Designing a minibinder against a hemerythrin-like domain-containing protein from Bacteroidota

Target sequence: MVKKVNPKSSRDENLYVFSHEHHHGLIFAVRLRKAHQADAETLKRYIKDFWEDSLDTHFNNEENSFLNYLTDVELKHRFLSEHKQIRDLFKDIDECDDDIVKKSKQFGVLINDHIRFEERILFPWLQENLTSEELKQIGSSLEDTDVCSHTYSPRFWEK

Starting binder: MEYTLEELVEEHVEAVREKLKEYEEKGRKIDKDDAFELLLEVQAGNPKLSYLYYKYDYDFLDDLAEKVFEKADEDDEGISPEEFLEEFEKAL

Computed backbone of the complex, before any changes:
Amino acid sequence: MVKKVNPKSSRDENLYVFSHEHHHGLIFAVRLRKAHQADAETLKRYIKDFWEDSLDTHFNNEENSFLNYLTDVELKHRFLSEHKQIRDLFKDIDECDDDIVKKSKQFGVLINDHIRFEERILFPWLQENLTSEELKQIGSSLEDTDVCSHTYSPRFWEK
Amino acid sequence: MEYTLEELVEEHVEAVREKLKEYEEKGRKIDKDDAFELLLEVQAGNPKLSYLYYKYDYDFLDDLAEKVFEKADEDDEGISPEEFLEEFEKAL
């Protein structure tokens, strides 16, 4: 008997690289829900390492790939605004020493919510509003992104 | 397609079982956040299992984690690995 799995989404193959990176971003974000189990130095290093390994490149690639196609003014504004909010909070965490546990939890929330915006709203809009050739252009420009090789220590999210 | 749904489900269950050995060895319980992270890690580490994720999106994973924890909402410390695996298999 085939088990019941209810498939609801058909993500375009040319967006798979971004959705794969979002997968790791969600892992990163859920770990930050347990930021209270770490000291500030550990959190700053963890966030900076993931920024350098994945997030910085991910946001740059999204902007380079999507901006010319985002003809919907409100979607474009939200996309850029959320990237700015995330970049600003990263910089604050990296450069300041106050409230790092609280800010780290906030950072996780921003990352989680932004990823869900892109997966639930932005990517479906791109799939519906771009031609197959335009989607292929996005997919072909992203072949060398690899986000899954770094391990992070100490594992503060584990009890 | 190179894989049947049955093959992917079997591999998914086995990967989760292997990951849960870490929790058993450490005497850890699994809360809702642990479950979400565990499912994401298992799927991210295996190209076959990532196919389920890319096709079925994050709402599927949220629903699965919520379904597993319907019965554990009175225990704020989480559930055992054995309880998690049992509920995970039912949810599939």
């Amino acid at each position: 008997m085939v088990k019941k799995v209810n498939p609801k989404s058909s993500r375009d193959e040319n967006l798979y690289v971004f959705s794969h990176e979002h997968h790791h971003g969600l892992i990163f974000a859920v770990r930050l829900r347990k930021a209270h189990q770490a000291d500030a130095e550990t959190l700053k290093r963890y966030i900076k390492d993931f920024w350098e390994d994945s997030l910085d490149t991910h946001f740059n690639n999204e902007e380079n790939s999507f901006l010319n196609y985002l003809t919907d003014v409100e979607l474009k504004h939200r996309f850029l605004s959320e990237h700015k909010q995330i970049r600003d909070l990263f910089k604050d965490i990296d450069e300041c020493d106050d409230d790092i546990v609280k800010k780290s939890k906030q950072f996780g929330v921003l990352i989680n919510d932004h990823i869900r915006f892109e997966e639930r709203i932005l990517f479906p809009w791109l799939q519906e509003n771009l031609t197959s050739e335009e989607l292929k252009q996005i997919g072909s420009s992203l072949e060398d992104t690899d986000v899954c090789s770094h391990t992070y220590s100490p594992r503060f999210w584990e009890k | 397609m190179e894989y049947t749904l049955e093959e992917l489900v079997e591999e998914h269950v086995e990967a989760v079982r292997e990951k849960l050995k870490e929790y058993e060895e450490k005497g850890r319980k699994i809360d809702k956040d642990d479950a979400f992270e565990l499912l994401l890690e298992v799927q991210a580490g295996n190209p076959k299992l990532s196919y389920l994720y890319y096709k079925y999106d994050y709402d599927f994973l949220d629903d699965l984690a919520e379904k597993v924890f319907e019965k554990a909402d009175e225990d704020d410390e989480g559930i055992s690995p054995e309880e998690f695996l049992e509920e995970f298999e039912k949810a599939l």

All structures and binding effects described here are model predictions, not experimental findings.

1. Might K26S with D31F be expected to bind the target more poorly than the starting design, our first baseline? Yes, poorer binding is expected. Binder K26 in helix 1 forms a salt bridge with target E158, and loop residue D31 forms others with target K34 and K159. Neither uncharged replacement keeps a steady contact, and the binder adopts a different pose. The lost charge pairs probably matter, though their effects cannot be separated.

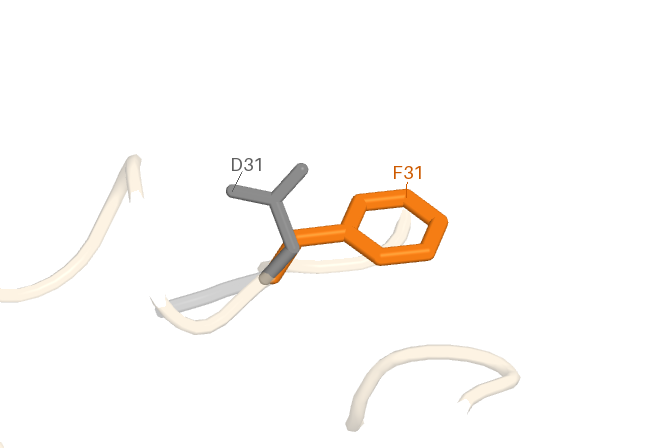
D31F, with the old binder laid onto the new pose and no target residue near enough to draw; close-ups show old side chains in gray, new ones in orange and target residues in blue. Each close-up shows one of several predicted models, with close polar atoms joined by dashes; a bond that most other predictions lack is treated as absent in the text.

2. Is R28M with E89A likely to make the binder stickier? No, likely less sticky. Loop residue R28 rests against target E158, whereas methionine lies against K159. Position 89 in helix 5 has no steady contact either way. Removing a positive charge beside an acidic target residue may be the cost.

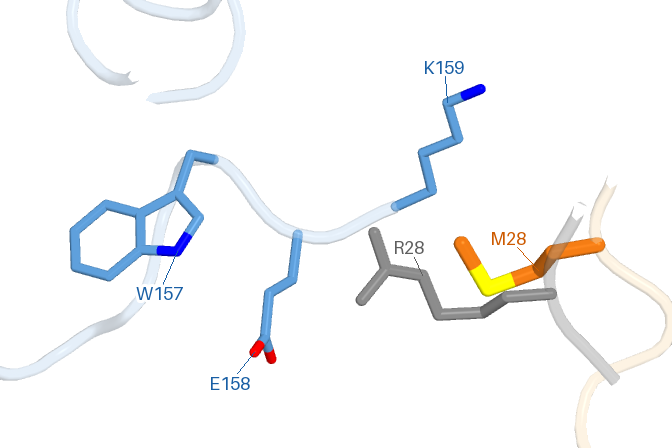
R28M with target W157, E158 and K159.

3. Is the D31Q variant predicted to bind less or more avidly than the baseline? Far less avidly. Glutamine is polar but cannot replace aspartate's salt bridges to target K34 and K159, and the binder no longer finds a convincing pose. This lone substitution suggests that the negative charge helps anchor the complex.

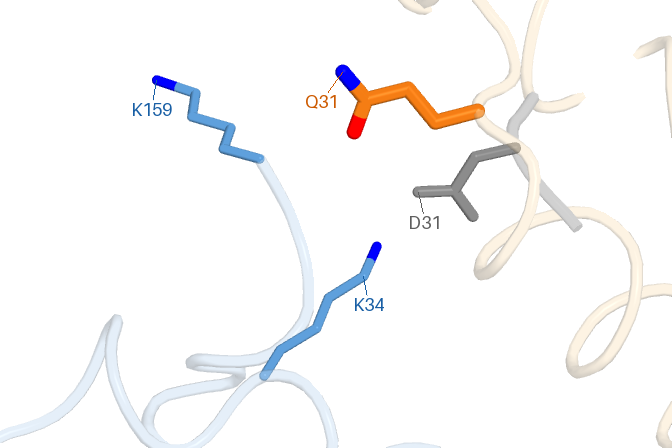
D31Q with target K34 and K159.

4. How does predicted binding shift, if at all, with R28F and Y53F? It shifts downward. F28 gives up target E158 and only grazes K159, and the binder's K26 loses its bridge to E158. In helix 3, Y53 hydrogen-bonds to the backbone of target S19 and rests on H23; phenylalanine, lacking the hydroxyl, keeps neither contact. Either substitution could be responsible.

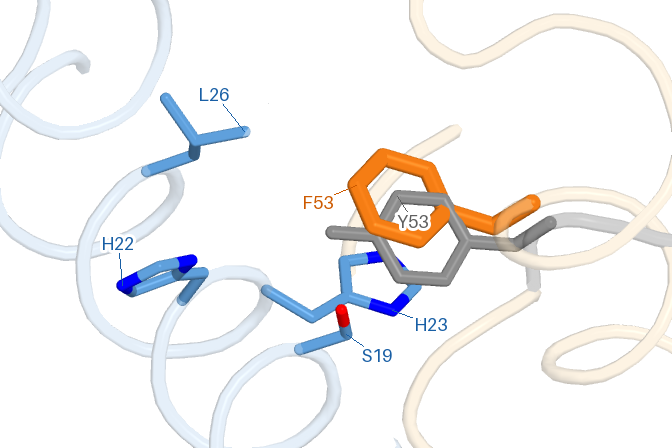
Y53F with target S19, H22, H23 and L26.

5. Does D31W with A91Y strengthen the binder's modelled hold on the target? No, it gets weaker. Tryptophan leans on target K159 but forms neither of aspartate's salt bridges, while Y91 in helix 5 merely brushes target M1. Binder Y54 picks up target H23, but L40 stops packing there and K26 loses its bridge. Bulk seems a poor replacement for charge at position 31.

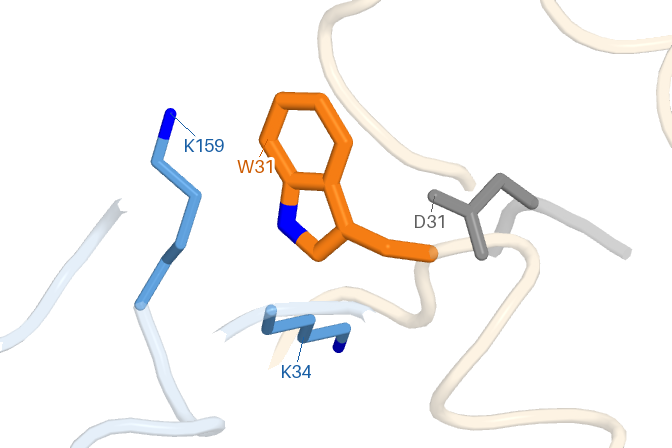
D31W with target K34 and K159.

6. Might E6L be expected to bind more poorly? No; binding should be similar. E6 in helix 1 hardly reaches target V2, and leucine makes no steady contact, so there is apparently little to lose. Binder Y51 newly meets target Y16, without evident benefit. The starting design remains the baseline.

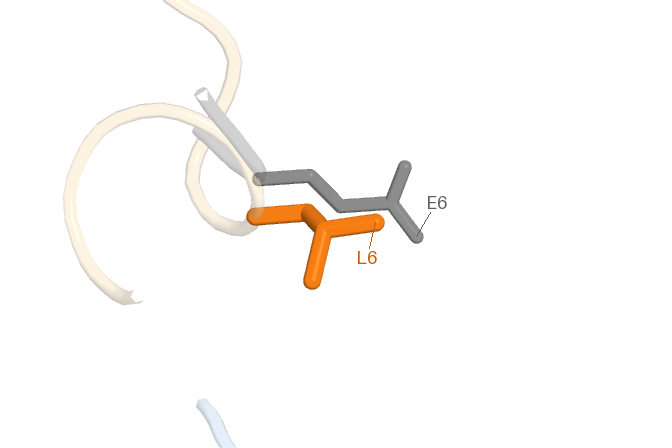
E6L, with the old binder laid onto the new pose and no target residue near enough to draw.

7. Is S50R likely to make the binder stickier? Yes, likely stickier. Serine in helix 3 has no steady partner, but arginine reaches target H20 and lies against it. The long side chain and its flat tip plausibly cover histidine surface that serine cannot. This candidate becomes the baseline.

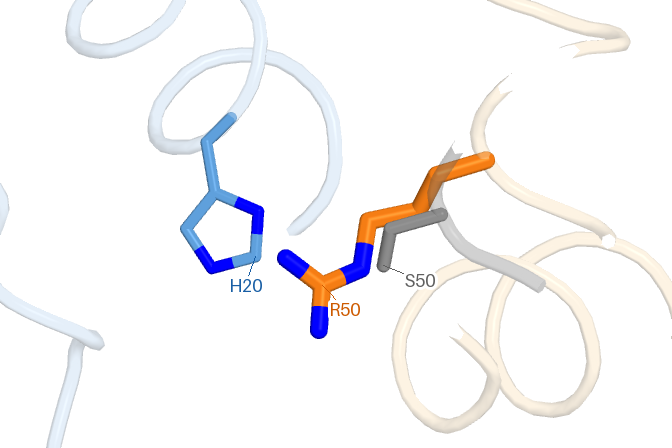
S50R with target H20.

8. Should L5F with E37Y bind less or more avidly than the new baseline? Far less avidly, by prediction. In helix 2, E37 packs against target V30 and R31, forms a salt bridge with R31 and hydrogen-bonds to W157. Tyrosine contacts I27 and R31, but offers R31 only a hydrogen bond. In helix 1, F5 largely loses leucine's contact with target V5. Binder Q43 gains a hydrogen bond to target H23, but L40 loses its own, and D34 loses its bridge to target K34. Both sites may tolerate a bulky ring poorly.

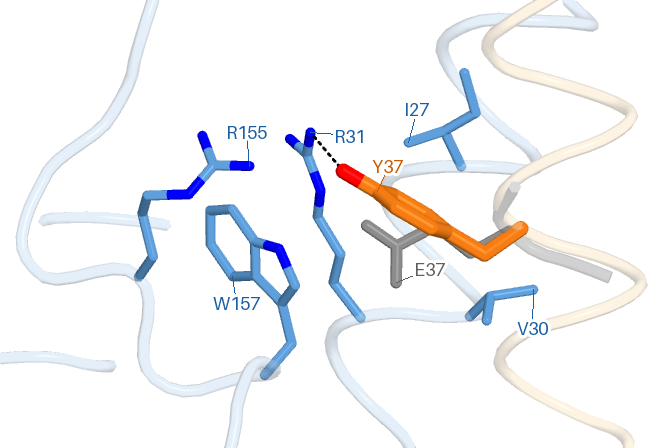
E37Y with target I27, V30, R31, R155 and W157.

9. How does computed binding shift, if at all, with E41S and Y58V? It hardly shifts. Serine in helix 2 gives up the salt bridge to target R31. Loop residue Y58 hydrogen-bonds to target S19 and H23 and packs against H23, L26 and E119, while valine simply touches L26 and R116. These polar contacts appear dispensable, unless the substitutions offset each other. Neither is kept.

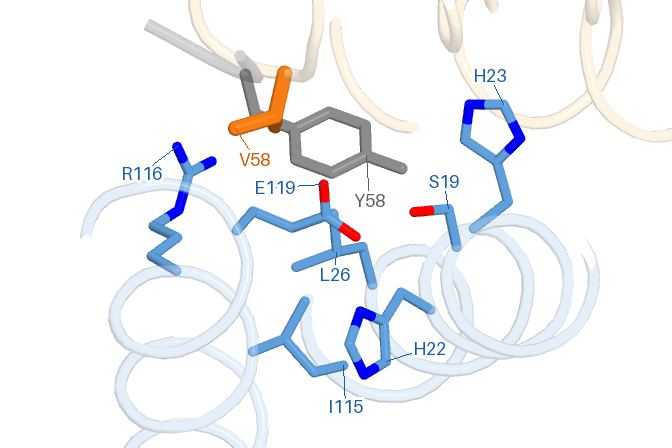
Y58V with target S19, H22, H23, L26, I115, R116 and E119.

10. Does D57R with D62Q strengthen the predicted hold? No, it gets weaker. Loop residue D57 only skims target K8; arginine reaches S9 but brings a positive charge near R120. In helix 4, Q62 trades a salt bridge with target R116 for a hydrogen bond and packing. Binder Y58 also loses its hydrogen bonds to the target backbone. This arginine-rich patch probably prefers acidic partners.

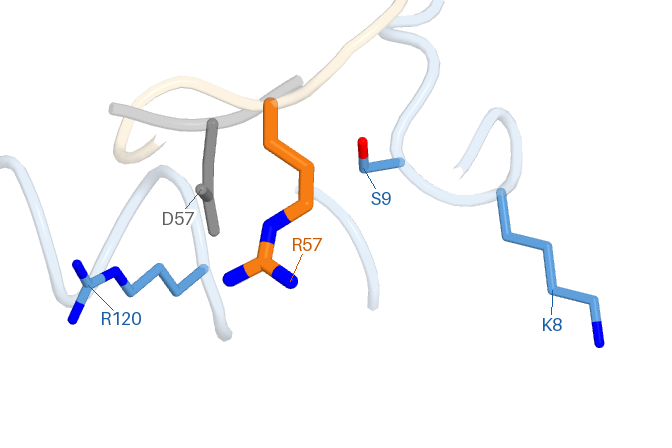
D57R with target K8, S9 and R120.

11. Might E41D be expected to bind more poorly? No; binding should be similar. The shorter aspartate loses the salt bridge to target R31 and makes only glancing contact with I27. As in candidate 9, that bridge seems to add little, perhaps because binder E37 also pairs with R31. The baseline stays.

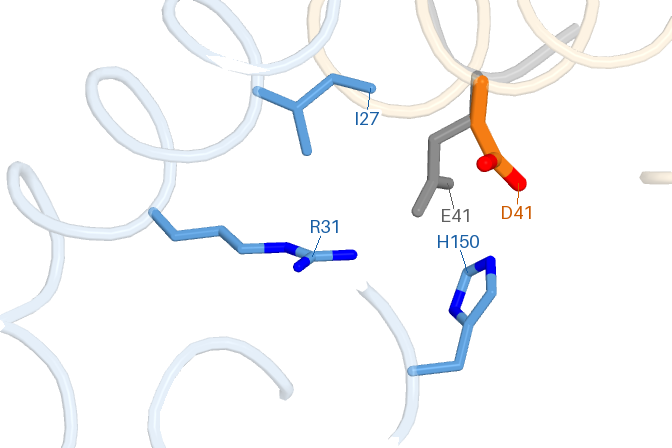
E41D with target I27, R31 and H150.

12. Is Y58V with D63E likely to make the binder stickier? Yes, likely stickier. Valine again sheds tyrosine's hydrogen bonds and settles against target R116. Binder Y53 now contacts target E119, and Q43 contacts H23. In helix 4, E63 just reaches target M1, where aspartate had no steady contact. Repacking may help, but Y58V brought no gain alongside E41S, and the contacts do not clearly explain the difference. Both substitutions enter the baseline.

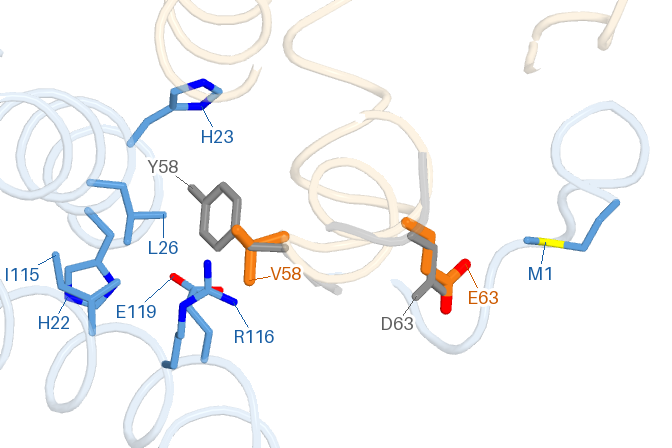
Y58V and D63E with target M1, H22, H23, L26, I115, R116 and E119.

13. Is F36I with A44V predicted to bind less or more avidly? More avidly. Both sit in helix 2. Isoleucine preserves phenylalanine's contact with target V30. A44 touches only target H23, whereas valine spans H20, H23, H24 and I27. Binder V58 also gains target H23 and D59 bridges to R116, while Q43, Y53 and Y54 give up some packing. Fuller coverage at position 44 is a plausible cause, though it is not tested alone. Both substitutions are carried forward.

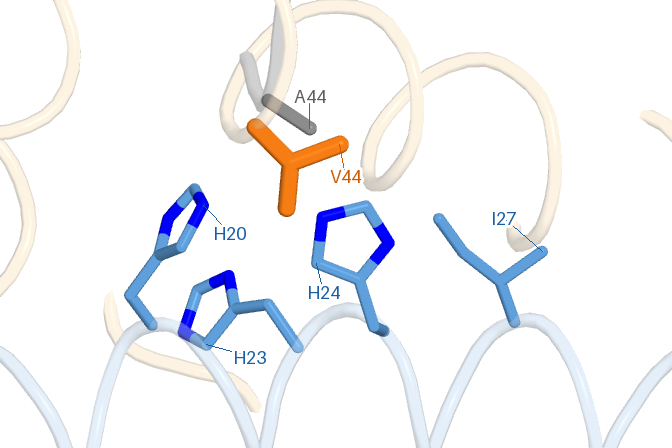
A44V with target H20, H23, H24 and I27.

14. How does predicted binding shift, if at all, with R28Y, V44I, R50N and D59E? It shifts sharply downward. Y28 loses arginine's packing and salt bridge with target E158. The larger I44 keeps target H23, H24 and I27 but misses H20. N50 loses both H20 and a bridge that R50 makes to target D146 in this baseline. E59 in helix 4, despite its unchanged charge, loses the bridges to target R116 and R120. The pose moves, and with so many losses no single substitution can be blamed.

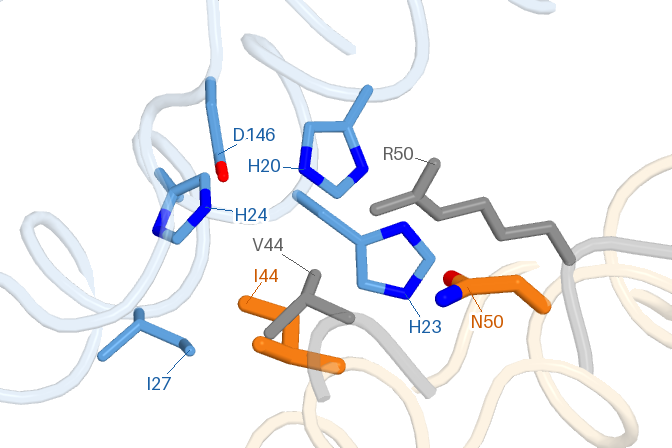
V44I and R50N with target H20, H23, H24, I27 and D146.

15. Do V9I, E41V, K67E and L92V together strengthen the modelled hold? Yes, they strengthen it. I9 in helix 1 and V92 at the binder's tail both pack against target V2, and E67 in helix 4 meets M1; none of these positions had a steady contact before. V41 drops the bridge to target R31 but stays on I27, a natural partner for a nonpolar side chain. Binder L40 regains its backbone hydrogen bond to target H23, while E37 loses its bond to W157. Enclosing the target's N-terminus may explain the gain, but the credit belongs to the group, and all four are kept.

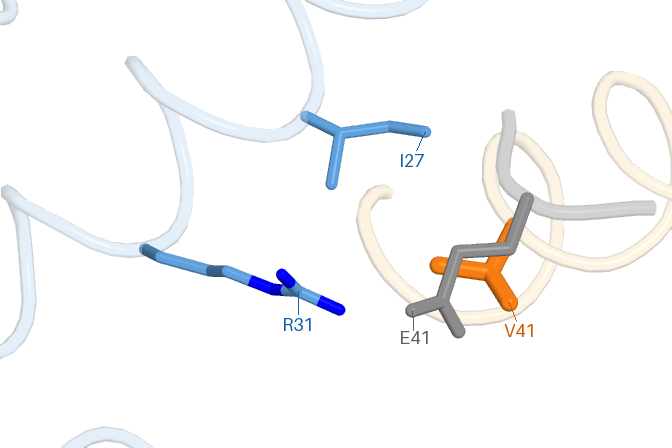
E41V with target I27 and R31.

Candidate 15 is the best design overall, with a confidently modelled interface and far better predicted binding than the start. It carries V9I, F36I, E41V, A44V, S50R, Y58V, D63E, K67E and L92V.

Final binder: MEYTLEELIEEHVEAVREKLKEYEEKGRKIDKDDAIELLLVVQVGNPKLRYLYYKYDVDFLDELAEEVFEKADEDDEGISPEEFLEEFEKAV

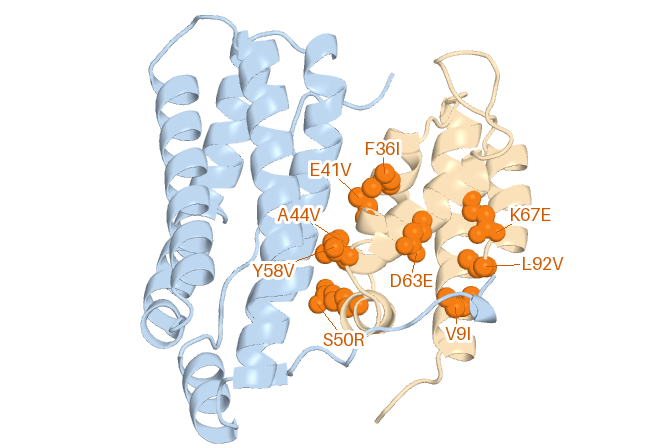
The final complex, with the target in pale blue, the binder in pale orange and side chains that differ from the start as orange spheres.

The predictions favor a nonpolar center on binder helix 2, with I36, L40, V41 and V44 covering target H23, H24, L26, I27 and V30. Beside it, they favor a long arginine at position 50 against target H20 and keeping the tyrosines at 53 and 54 near S19. Aliphatic side chains at 5, 9 and 92 gather around target V2, while positions 41 and 58 can do without their original polar contacts.

Around this center, the predictions favor matched charges: binder D31 and D34 for target K34, E37 for R31, D59 and D62 for the R116 and R120 patch, and K26 and R28 for E158. The clearest thing to avoid is neutralizing D31. Evidence from combined substitutions also argues against replacing R28 or E37 with uncharged bulk, lengthening D59, or placing a positive charge near target R120.